The target is a DUF1801 domain-containing protein from Prosthecochloris sp.

Target sequence: MVQSKGSVEAHMHDIQKHSFEFHDIVAGVRSLFLKTCPDLSEAVKYGGIVFLKDRELTGGIFVYKEHVSVEFSHGASFHDPDAILEGKGKYRRHIKLRGGLEEVSEKRVTVMIAQACP

Starting minibinder sequence: MEEEEEEEEEEDFKDFLKERLKKNLIEVLADPESSPEEIAVNLLLNIYYSLFPGASDEELMEFRDEIMDLFEEALEEEEEEEEQ

Here is the predicted structure of the unmutated complex.
């Protein structure tokens, strides 16, 4: 069996094993990041999946006990008229997902990913 | 029997997150291209979780966000002083 430690594939396997209810959400959001911004690379850092452009952190996906957090490193600068982004910091914002990746949530996440990777 | 069951509740979600954070720190320390910020954030997350193993997911998330923003703020302020 061939698996790469610290790889995103190993991380997805761990999610399926320990937080199976969030696996499909994470897989869906991961696909949205890579589809919306194909120049991103992905890695496992800080306890979650992170996306980098030219080795700079753009965003990430973090699994917690009760939700999945979709994070945007510079989300405070995003156009967010409906105030769907959460967070108190100067730069970082996030979206919490608790259920399946519904069409509404998918659109909201995609709009924010597009702003993270202009 | 072996150890007490309460002391061996290692299968909860907190053990999963703890092991992931530790693995990430080891990887960052081993990578010669890791930035000082990457090293510091990963170390602080590991220390925070070690000192406060009962911290909620919200507390850990907020801590990570705060230290990452703090490093970015400091870099921005340093750049402004150099340009003056």
């Amino acid at each position: 069996m061939v698996q790469s430690k610290g790889s995103v594939e190993a991380h997805m396997h761990d999610i399926q094993k320990h937080s199976f209810e969030f696996h499909d959400i994470v897989a869906g959001v991961r696909s949205l990041f890579l589809k919306t911004c194909p120049d991103l690379s992905e890695a496992v850092k800080y306890g979650g999946i992170v996306f980098l452009k030219d080795r700079e952190l753009t965003g990430g996906i973090f699994v917690y006990k009760e939700h999945v957090s979709v994070e945007f490193s510079h989300g405070a600068s995003f156009h967010d008229p409906d105030a769907i982004l959460e967070g108190k910091g100067k730069y970082r914002r996030h979206i919490k997902l608790r259920g399946g990746l519904e069409e509404v949530s998918e659109k909201r996440v995609t709009v924010m990913i597009a702003q993270a990777c202009p | 029997m072996e150890e007490e069951e309460e002391e061996e509740e290692e299968e909860d979600f907190k053990d999963f997150l703890k092991e992931r954070l530790k693995k990430n720190l080891i990887e960052v320390l081993a990578d010669p291209e890791s930035s000082p910020e990457e090293i510091a954030v990963n170390l602080l997350l590991n220390i925070y979780y070690s000192l406060f193993p009962g911290a909620s997911d919200e507390e850990l998330m907020e801590f990570r966000d705060e230290i990452m923003d703090l490093f970015e703020e400091a870099l921005e302020e340093e750049e402004e002083e150099e340009e003056q």

Every structure and every effect on binding described here is a computed prediction, not a measurement.

## Mutant 1: E38D

Q: The starting design is the first template. Its Glu38 forms a salt bridge with target Lys45. What does E38D do to binding?

A: Nothing notable; predicted binding holds steady, and the template stays. Asp38 keeps the bridge and adds a hydrogen bond to target Tyr46, while binder Arg20 loses one to the backbone of target Gly47. Gain and loss may cancel.

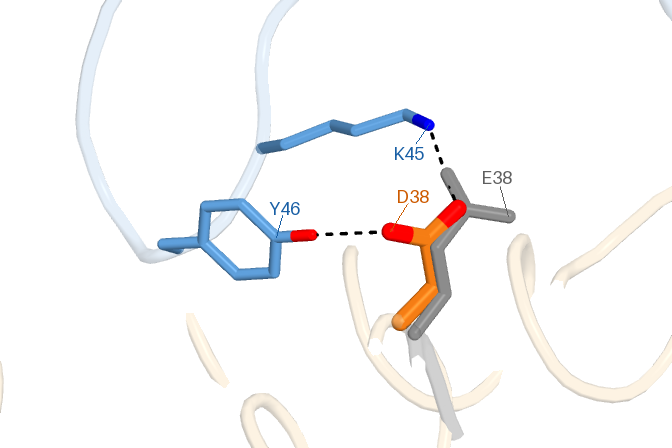
E38D, with the old side chain in gray, the new one in orange, and target Lys45 and Tyr46 in blue. In every panel, a dashed line is a polar contact in that particular model; the discussion ignores those that don't recur across predictions.

## Mutant 2: F16S

Q: Binder Phe16 rests against target Asp14 and His18. Should I worry that F16S might wreck binding?

A: No, it is predicted to leave binding much as it was, and the template is kept. Ser16 still touches His18, and binder Arg20 gains a salt bridge to Asp14, perhaps compensating for the missing ring.

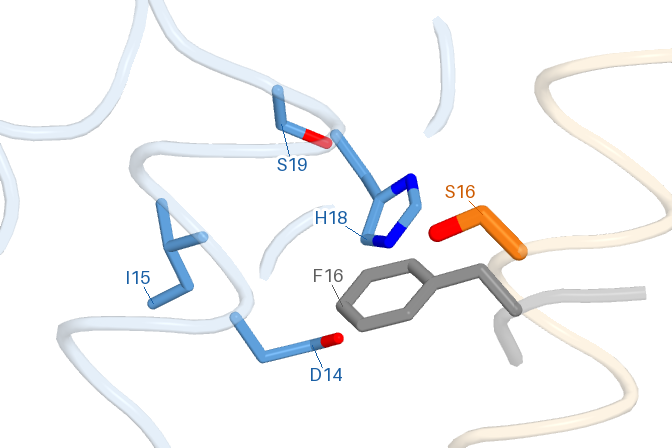
F16S beside target Asp14, Ile15, His18 and Ser19.

## Mutant 3: M61Q and E73D

Q: Binder Met61 lies against target Tyr64, His94 and Lys96, and binder Glu73 against target Lys90 and Tyr91. What's the verdict on M61Q with E73D?

A: Favourable: predicted binding improves, and this becomes the template. Gln61 stays against Tyr64 and His94 and hydrogen-bonds to target His67, Ser69, Glu71 and His94. Asp73 makes a salt bridge with Lys90 and a hydrogen bond to Tyr91. An amide probably suits the polar surroundings of position 61 better than methionine, though either mutation could account for the gain.

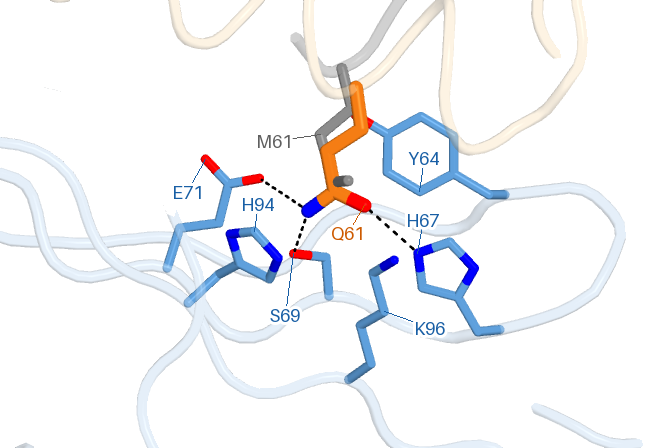
M61Q among target Tyr64, His67, Ser69, Glu71, His94 and Lys96.

## Mutant 4: R20Y

Q: Binder Arg20 hydrogen-bonds to the target's His11, pairs with its Asp14 and touches its Gly47. Is binding increased, decreased or unchanged by R20Y?

A: Decreased, in the prediction, so Arg20 stays. Tyr20 finds no lasting partner, and binder Phe16 and Leu45 lose their target contacts too. A stiff, neutral ring presumably cannot replace arginine's reach and charge.

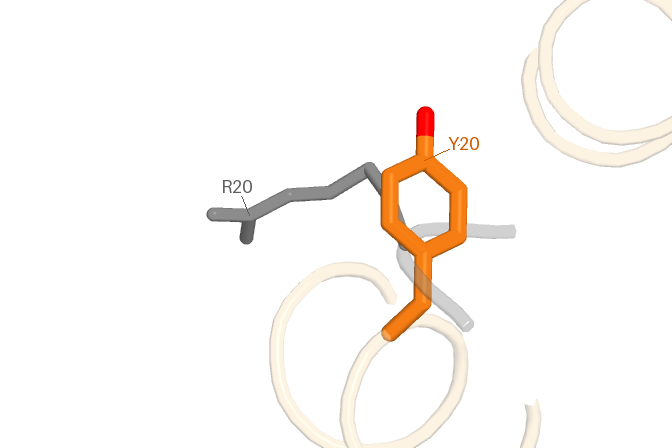
R20Y, with the old binder laid onto the new pose and no target residue near enough to draw.

## Mutant 5: M68L

Q: Binder Met68 sits against target Tyr46 and Arg92. What does M68L do to affinity?

A: It leaves predicted affinity about the same, and is not carried forward. Leu68 touches the same residues, suggesting that another hydrophobic side chain of similar size can do this job.

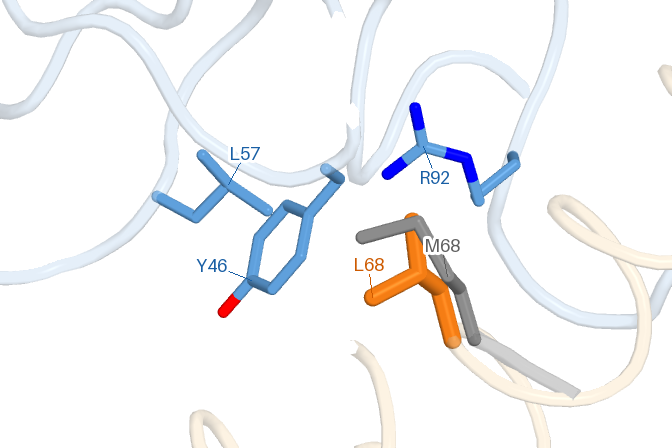
M68L beside target Tyr46, Leu57 and Arg92.

## Mutant 6: N24Q

Q: In the template, binder Asn24 only grazes the target stretch from Val44 to Gly48. What does N24Q do to binding?

A: It greatly weakens predicted binding and is dropped. The binder can no longer be placed reliably on the target. The extra methylene may not fit so near the target backbone, although such light contacts hardly explain a loss this large.

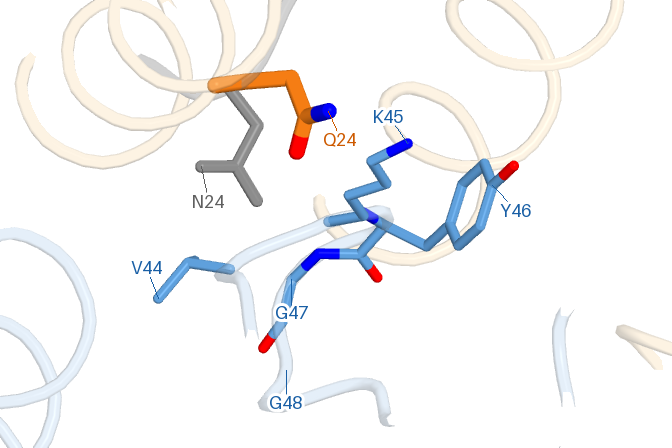
N24Q laid onto the earlier design's pose, alongside target Val44 to Gly48.

## Mutant 7: E72D and D73H

Q: Binder Glu72 hydrogen-bonds to target His74, binder Asp73 pairs with target Lys90, and both touch target Tyr91. Should I fear for binding with E72D and D73H?

A: No, modelled binding hardly moves, and the template stands. Asp72 now touches target Leu57. His73 gives up the salt bridge but lies against target Ser73, His74 and Tyr91, bonding to the Ser73 backbone. One set of contacts seems to substitute for another.

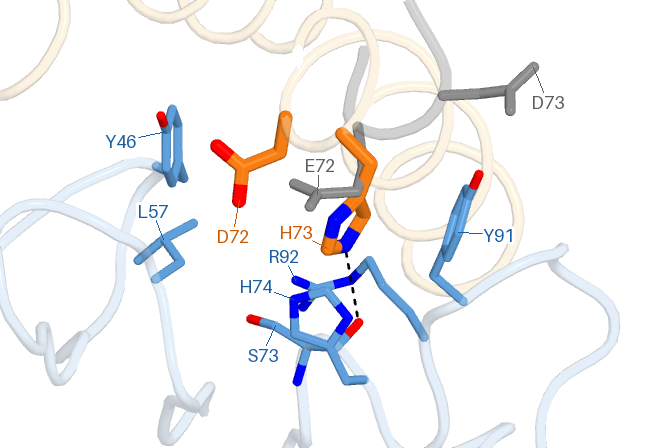
E72D and D73H near target Leu57, Ser73, His74 and Tyr91, with the old binder laid onto the new pose.

## Mutant 8: D69M

Q: Binder Asp69 hydrogen-bonds to the backbone of target Lys90, Tyr91 and Arg92. What's the verdict on D69M?

A: Unfavourable, with weaker predicted binding, so Asp69 remains. Met69 touches only target Gly89, and binder Glu72 and Asp73 each lose a contact with Tyr91. The carboxylate likely anchors this target loop by accepting hydrogen bonds from its backbone, a role methionine fills poorly.

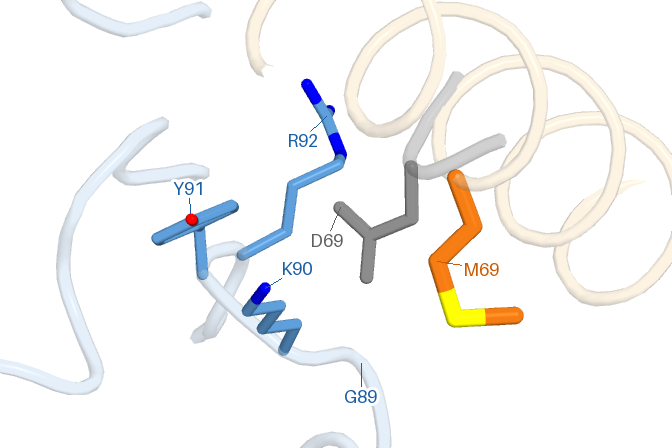
D69M beside target Gly89, Lys90, Tyr91 and Arg92.

## Mutant 9: F16N and E38Q

Q: Binder Phe16 touches target Asp14 and His18, while binder Glu38 pairs with target Lys45 and leans on target Tyr46. Do F16N and E38Q leave binding increased, decreased or unchanged?

A: Sharply decreased, by prediction, and neither is kept. No trustworthy bound structure emerges. Because serine is tolerated at 16 and aspartate at 38, losing the charge opposite Lys45 is a plausible cause, but neither mutation is tested alone.

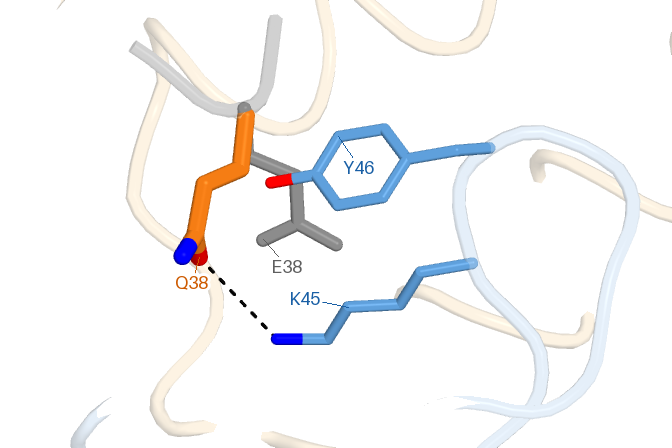
E38Q beside target Lys45 and Tyr46.

## Mutant 10: F13M and M68K

Q: Binder Phe13 just brushes target Ser19, and binder Met68 contacts target Tyr46 and Arg92. What do F13M and M68K do to affinity?

A: They lower predicted affinity and are set aside. Met13 has no stable contact, while Lys68 loses Tyr46 and brings a positive charge next to Arg92. Repulsion and lost packing are likely culprits, though F13M may contribute.

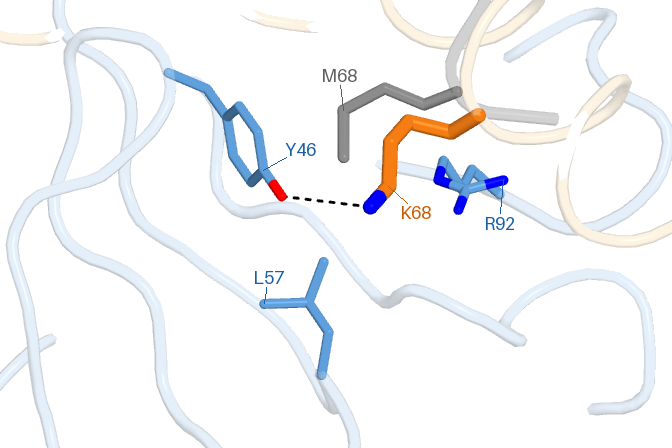
M68K beside target Tyr46, Leu57 and Arg92.

## Mutant 11: F16L and D65I

Q: Binder Phe16 meets target Asp14 and His18. Binder Asp65 pairs with target Arg92 but sits near the like charge of target Glu71. What do F16L and D65I do to binding?

A: Nothing notable; computed binding holds steady, as does the template. Leu16 loses contact with the target, and Ile65 rests against Glu71 and Arg92. Binder Asp69 takes over the salt bridge to Arg92, which may cushion the change.

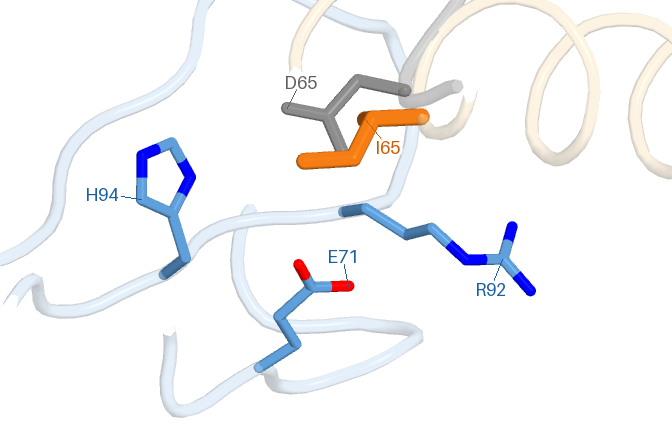
D65I beside target Glu71, Arg92 and His94.

## Mutant 12: E58D

Q: Binder Glu58 makes only glancing contact with target Lys96 and Arg98. Is E58D cause for worry?

A: No, it is expected to leave binding alone, and the template keeps Glu58. Asp58 forms a salt bridge with Lys96, while binder Arg64 loses its bond to the backbone of target Tyr46. A new ion pair apparently need not bring a net gain.

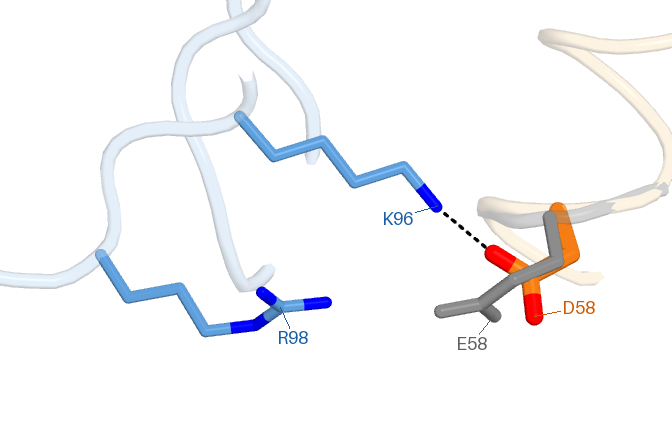
E58D beside target Lys96 and Arg98.

## Mutant 13: N24S and E38L

Q: Binder Asn24 skims target Val44 to Gly48, and binder Glu38 engages target Lys45 and Tyr46. What's the verdict on N24S with E38L?

A: Very unfavourable, with far weaker predicted binding, so both are discarded. The modelled complex is too uncertain to read contacts from. Leucine cannot form the salt bridge to Lys45, but position 24 is also sensitive on its own, so either mutation could be responsible.

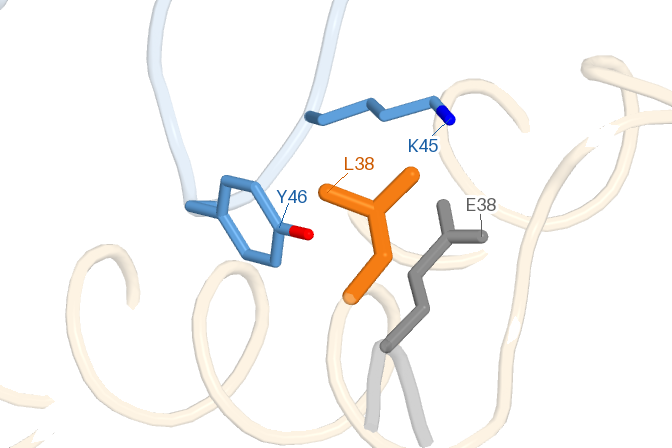
E38L laid onto the earlier design's pose, beside target Lys45 and Tyr46.

## Mutant 14: R64K

Q: Binder Arg64 touches the target's Phe62 and hydrogen-bonds to its Tyr64 and its Tyr46 backbone. Is binding increased, decreased or unchanged by R64K?

A: Increased, according to the prediction, and R64K joins the template. Lys64 gives up the backbone bond, keeps Phe62 and Tyr64, and forms a salt bridge with target Glu71. Binder Glu62 also gains one with target Lys88. These pairings may outweigh the new lysine's closeness to positively charged target Arg92.

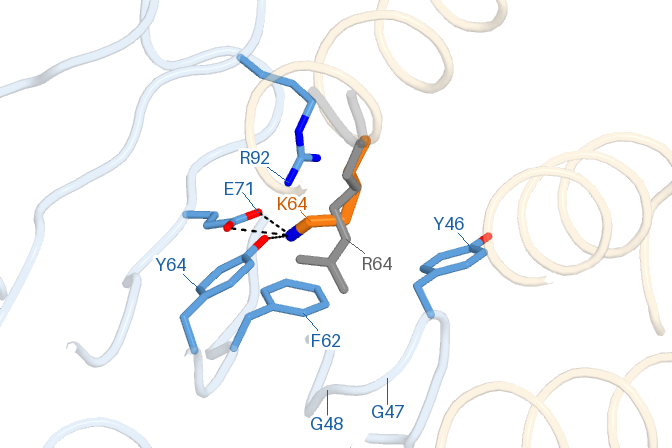
R64K among target Tyr46, Phe62, Tyr64, Glu71 and Arg92.

## Mutant 15: E33P and Q61Y

Q: Binder Glu33 has no regular partner in this template. Binder Gln61 touches target Tyr64 and His94 and bonds to target Ser69 and Glu71. What do E33P and Q61Y do to affinity?

A: They lower predicted affinity steeply and are rejected. Pro33 grazes target Lys45, and Tyr61 trades the Ser69 and Glu71 bonds for one to His94. The binder shifts, and its Phe13 and Phe16 lose contacts. Tyrosine may be too bulky here, or proline may distort the binder's loop.

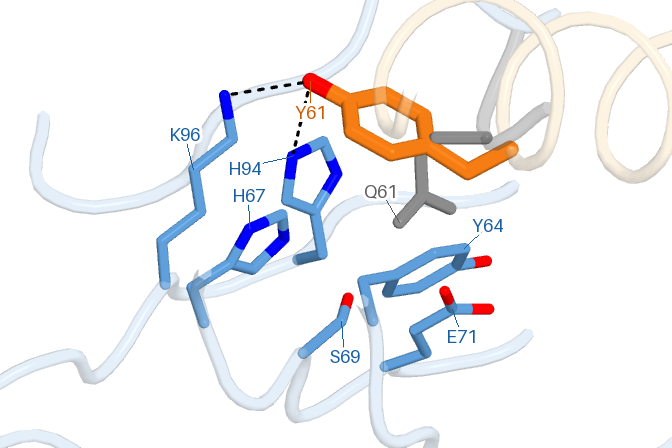
Q61Y among target Tyr64, His67, Ser69, Glu71, His94 and Lys96.

## Mutant 16: N42Q and E72M

Q: Binder Asn42 touches target Tyr46, and binder Glu72 lies against target His74 and Tyr91, bonding to the histidine. What do N42Q and E72M do to binding?

A: They strengthen predicted binding, and both enter the template. Gln42 keeps its contact with Tyr46 and adds a hydrogen bond to that residue's backbone. Met72 lies against both rings without a hydrogen bond. Longer reach at 42 and nonpolar packing at 72 could each help; their shares are unknown.

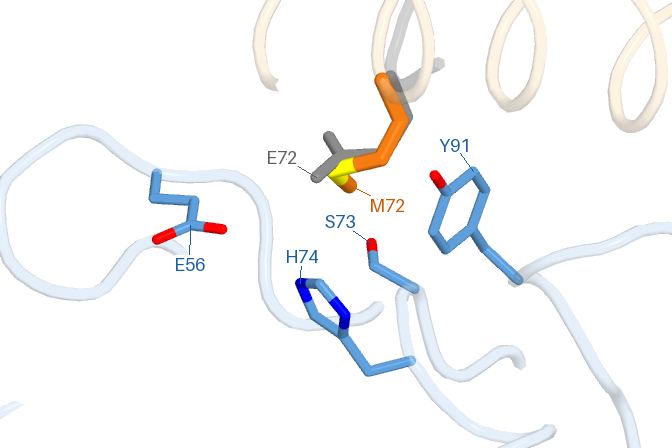
E72M beside target Glu56, Ser73, His74 and Tyr91.

## Mutant 17: D65L

Q: Binder Asp65 still pairs with target Arg92, close to target Glu71. Should I worry that D65L might wreck binding?

A: Yes, binding is predicted to worsen greatly, so Asp65 stays. Leu65 scarcely reaches target Glu71, Arg92 and His94, and the binder's first helix loses contacts. Isoleucine is tolerated in mutant 11, but there binder Asp69 picks up the Arg92 bridge, and here it does not. Side-chain shape or the changed template, with its Lys64 near Arg92, could also matter.

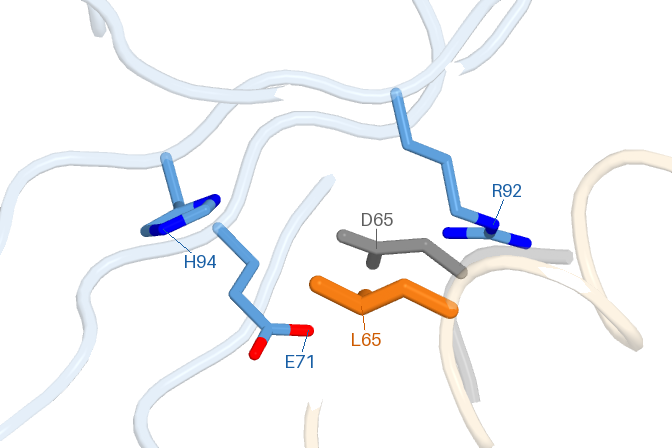
D65L beside target Glu71, Arg92 and His94.

## Mutant 18: E38D

Q: Binder Glu38 retains its salt bridge with target Lys45. What's the verdict on E38D in the current template?

A: Unfavourable this time: predicted binding weakens, and Glu38 is kept. Asp38 again pairs with Lys45 and bonds to target Tyr46, so local contacts don't explain the difference from mutant 1. The cost may lie elsewhere, as binder Arg20 lets go of target Asp14 and binder Met68 of target Leu57.

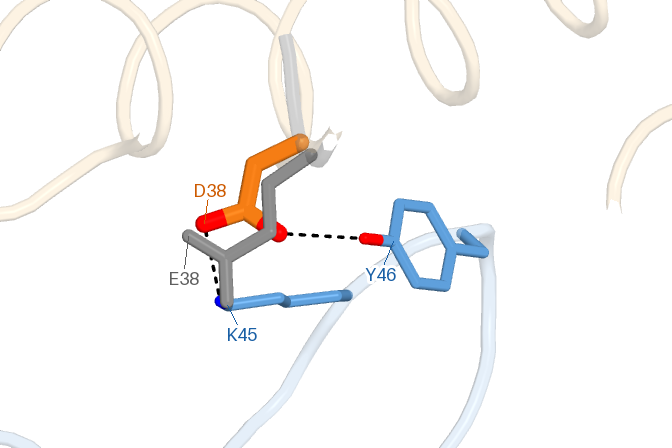
E38D beside target Lys45 and Tyr46.

## Mutant 19: M68L and E80K

Q: Binder Met68 nestles against target Tyr46, Leu57 and Arg92, while binder Glu80 has no settled contact. Do M68L and E80K leave binding increased, decreased or unchanged?

A: Essentially unchanged in the prediction, so neither is adopted. Leu68 keeps Leu57 and Arg92 but loses Tyr46, and Lys80 finds no partner either. Leucine again seems an adequate stand-in for methionine.

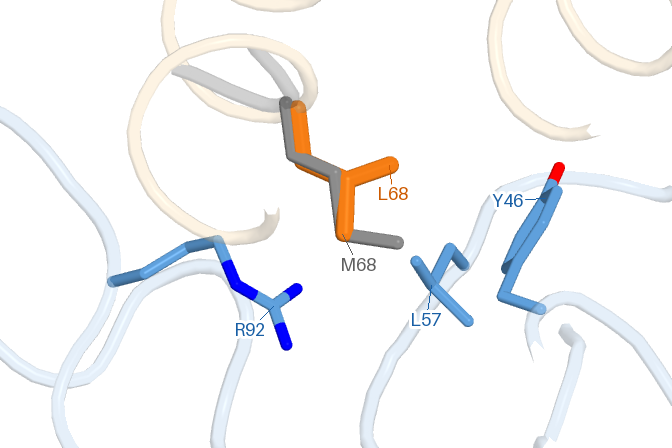
M68L beside target Tyr46, Leu57 and Arg92.

## What the target wants

The best design is mutant 16, which carries N42Q, M61Q, R64K, E72M and E73D and is predicted to bind far better than the starting design.

Final sequence: MEEEEEEEEEEDFKDFLKERLKKNLIEVLADPESSPEEIAVQLLLNIYYSLFPGASDEELQEFKDEIMDLFMDALEEEEEEEEQ

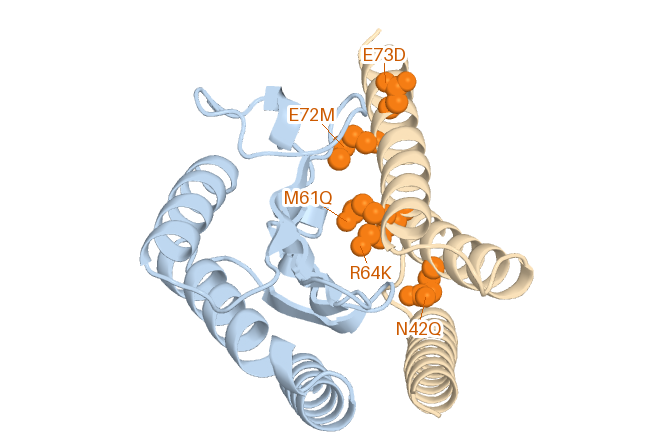
The final complex, with the target in pale blue, the binder in pale orange and the side chains that differ from the start as orange spheres.

Along the binder's third helix, which carries much of the interface, the predictions favour well-matched polar groups. These are glutamine at 61 for target Ser69 and Glu71, lysine at 64 for target Glu71, and aspartates at 65, 69 and 73 for the target's Lys90 to Arg92 loop. Nonpolar packing fills in between them, with methionine or leucine at 68 and methionine at 72.

On the other helices, the predictions favour binder Arg20 facing target His11 and Asp14, binder Asn24 beside target Gly47, binder Glu38 paired with target Lys45, and binder Gln42 reaching the backbone of target Tyr46. The gains at 42, 61, 72 and 73 come only from paired mutations. Binder positions 16, 58 and 80 accept at least some substitutions.

The predictions argue against tyrosine at binder position 20, glutamine at 24, leucine at 65 and methionine at 69. Less directly, they also discourage an uncharged residue at 38, a bulky ring at 61, proline at 33 and a positive charge at 68. Even a mutation that looks harmless in one template, such as E38D, can cost predicted binding in another.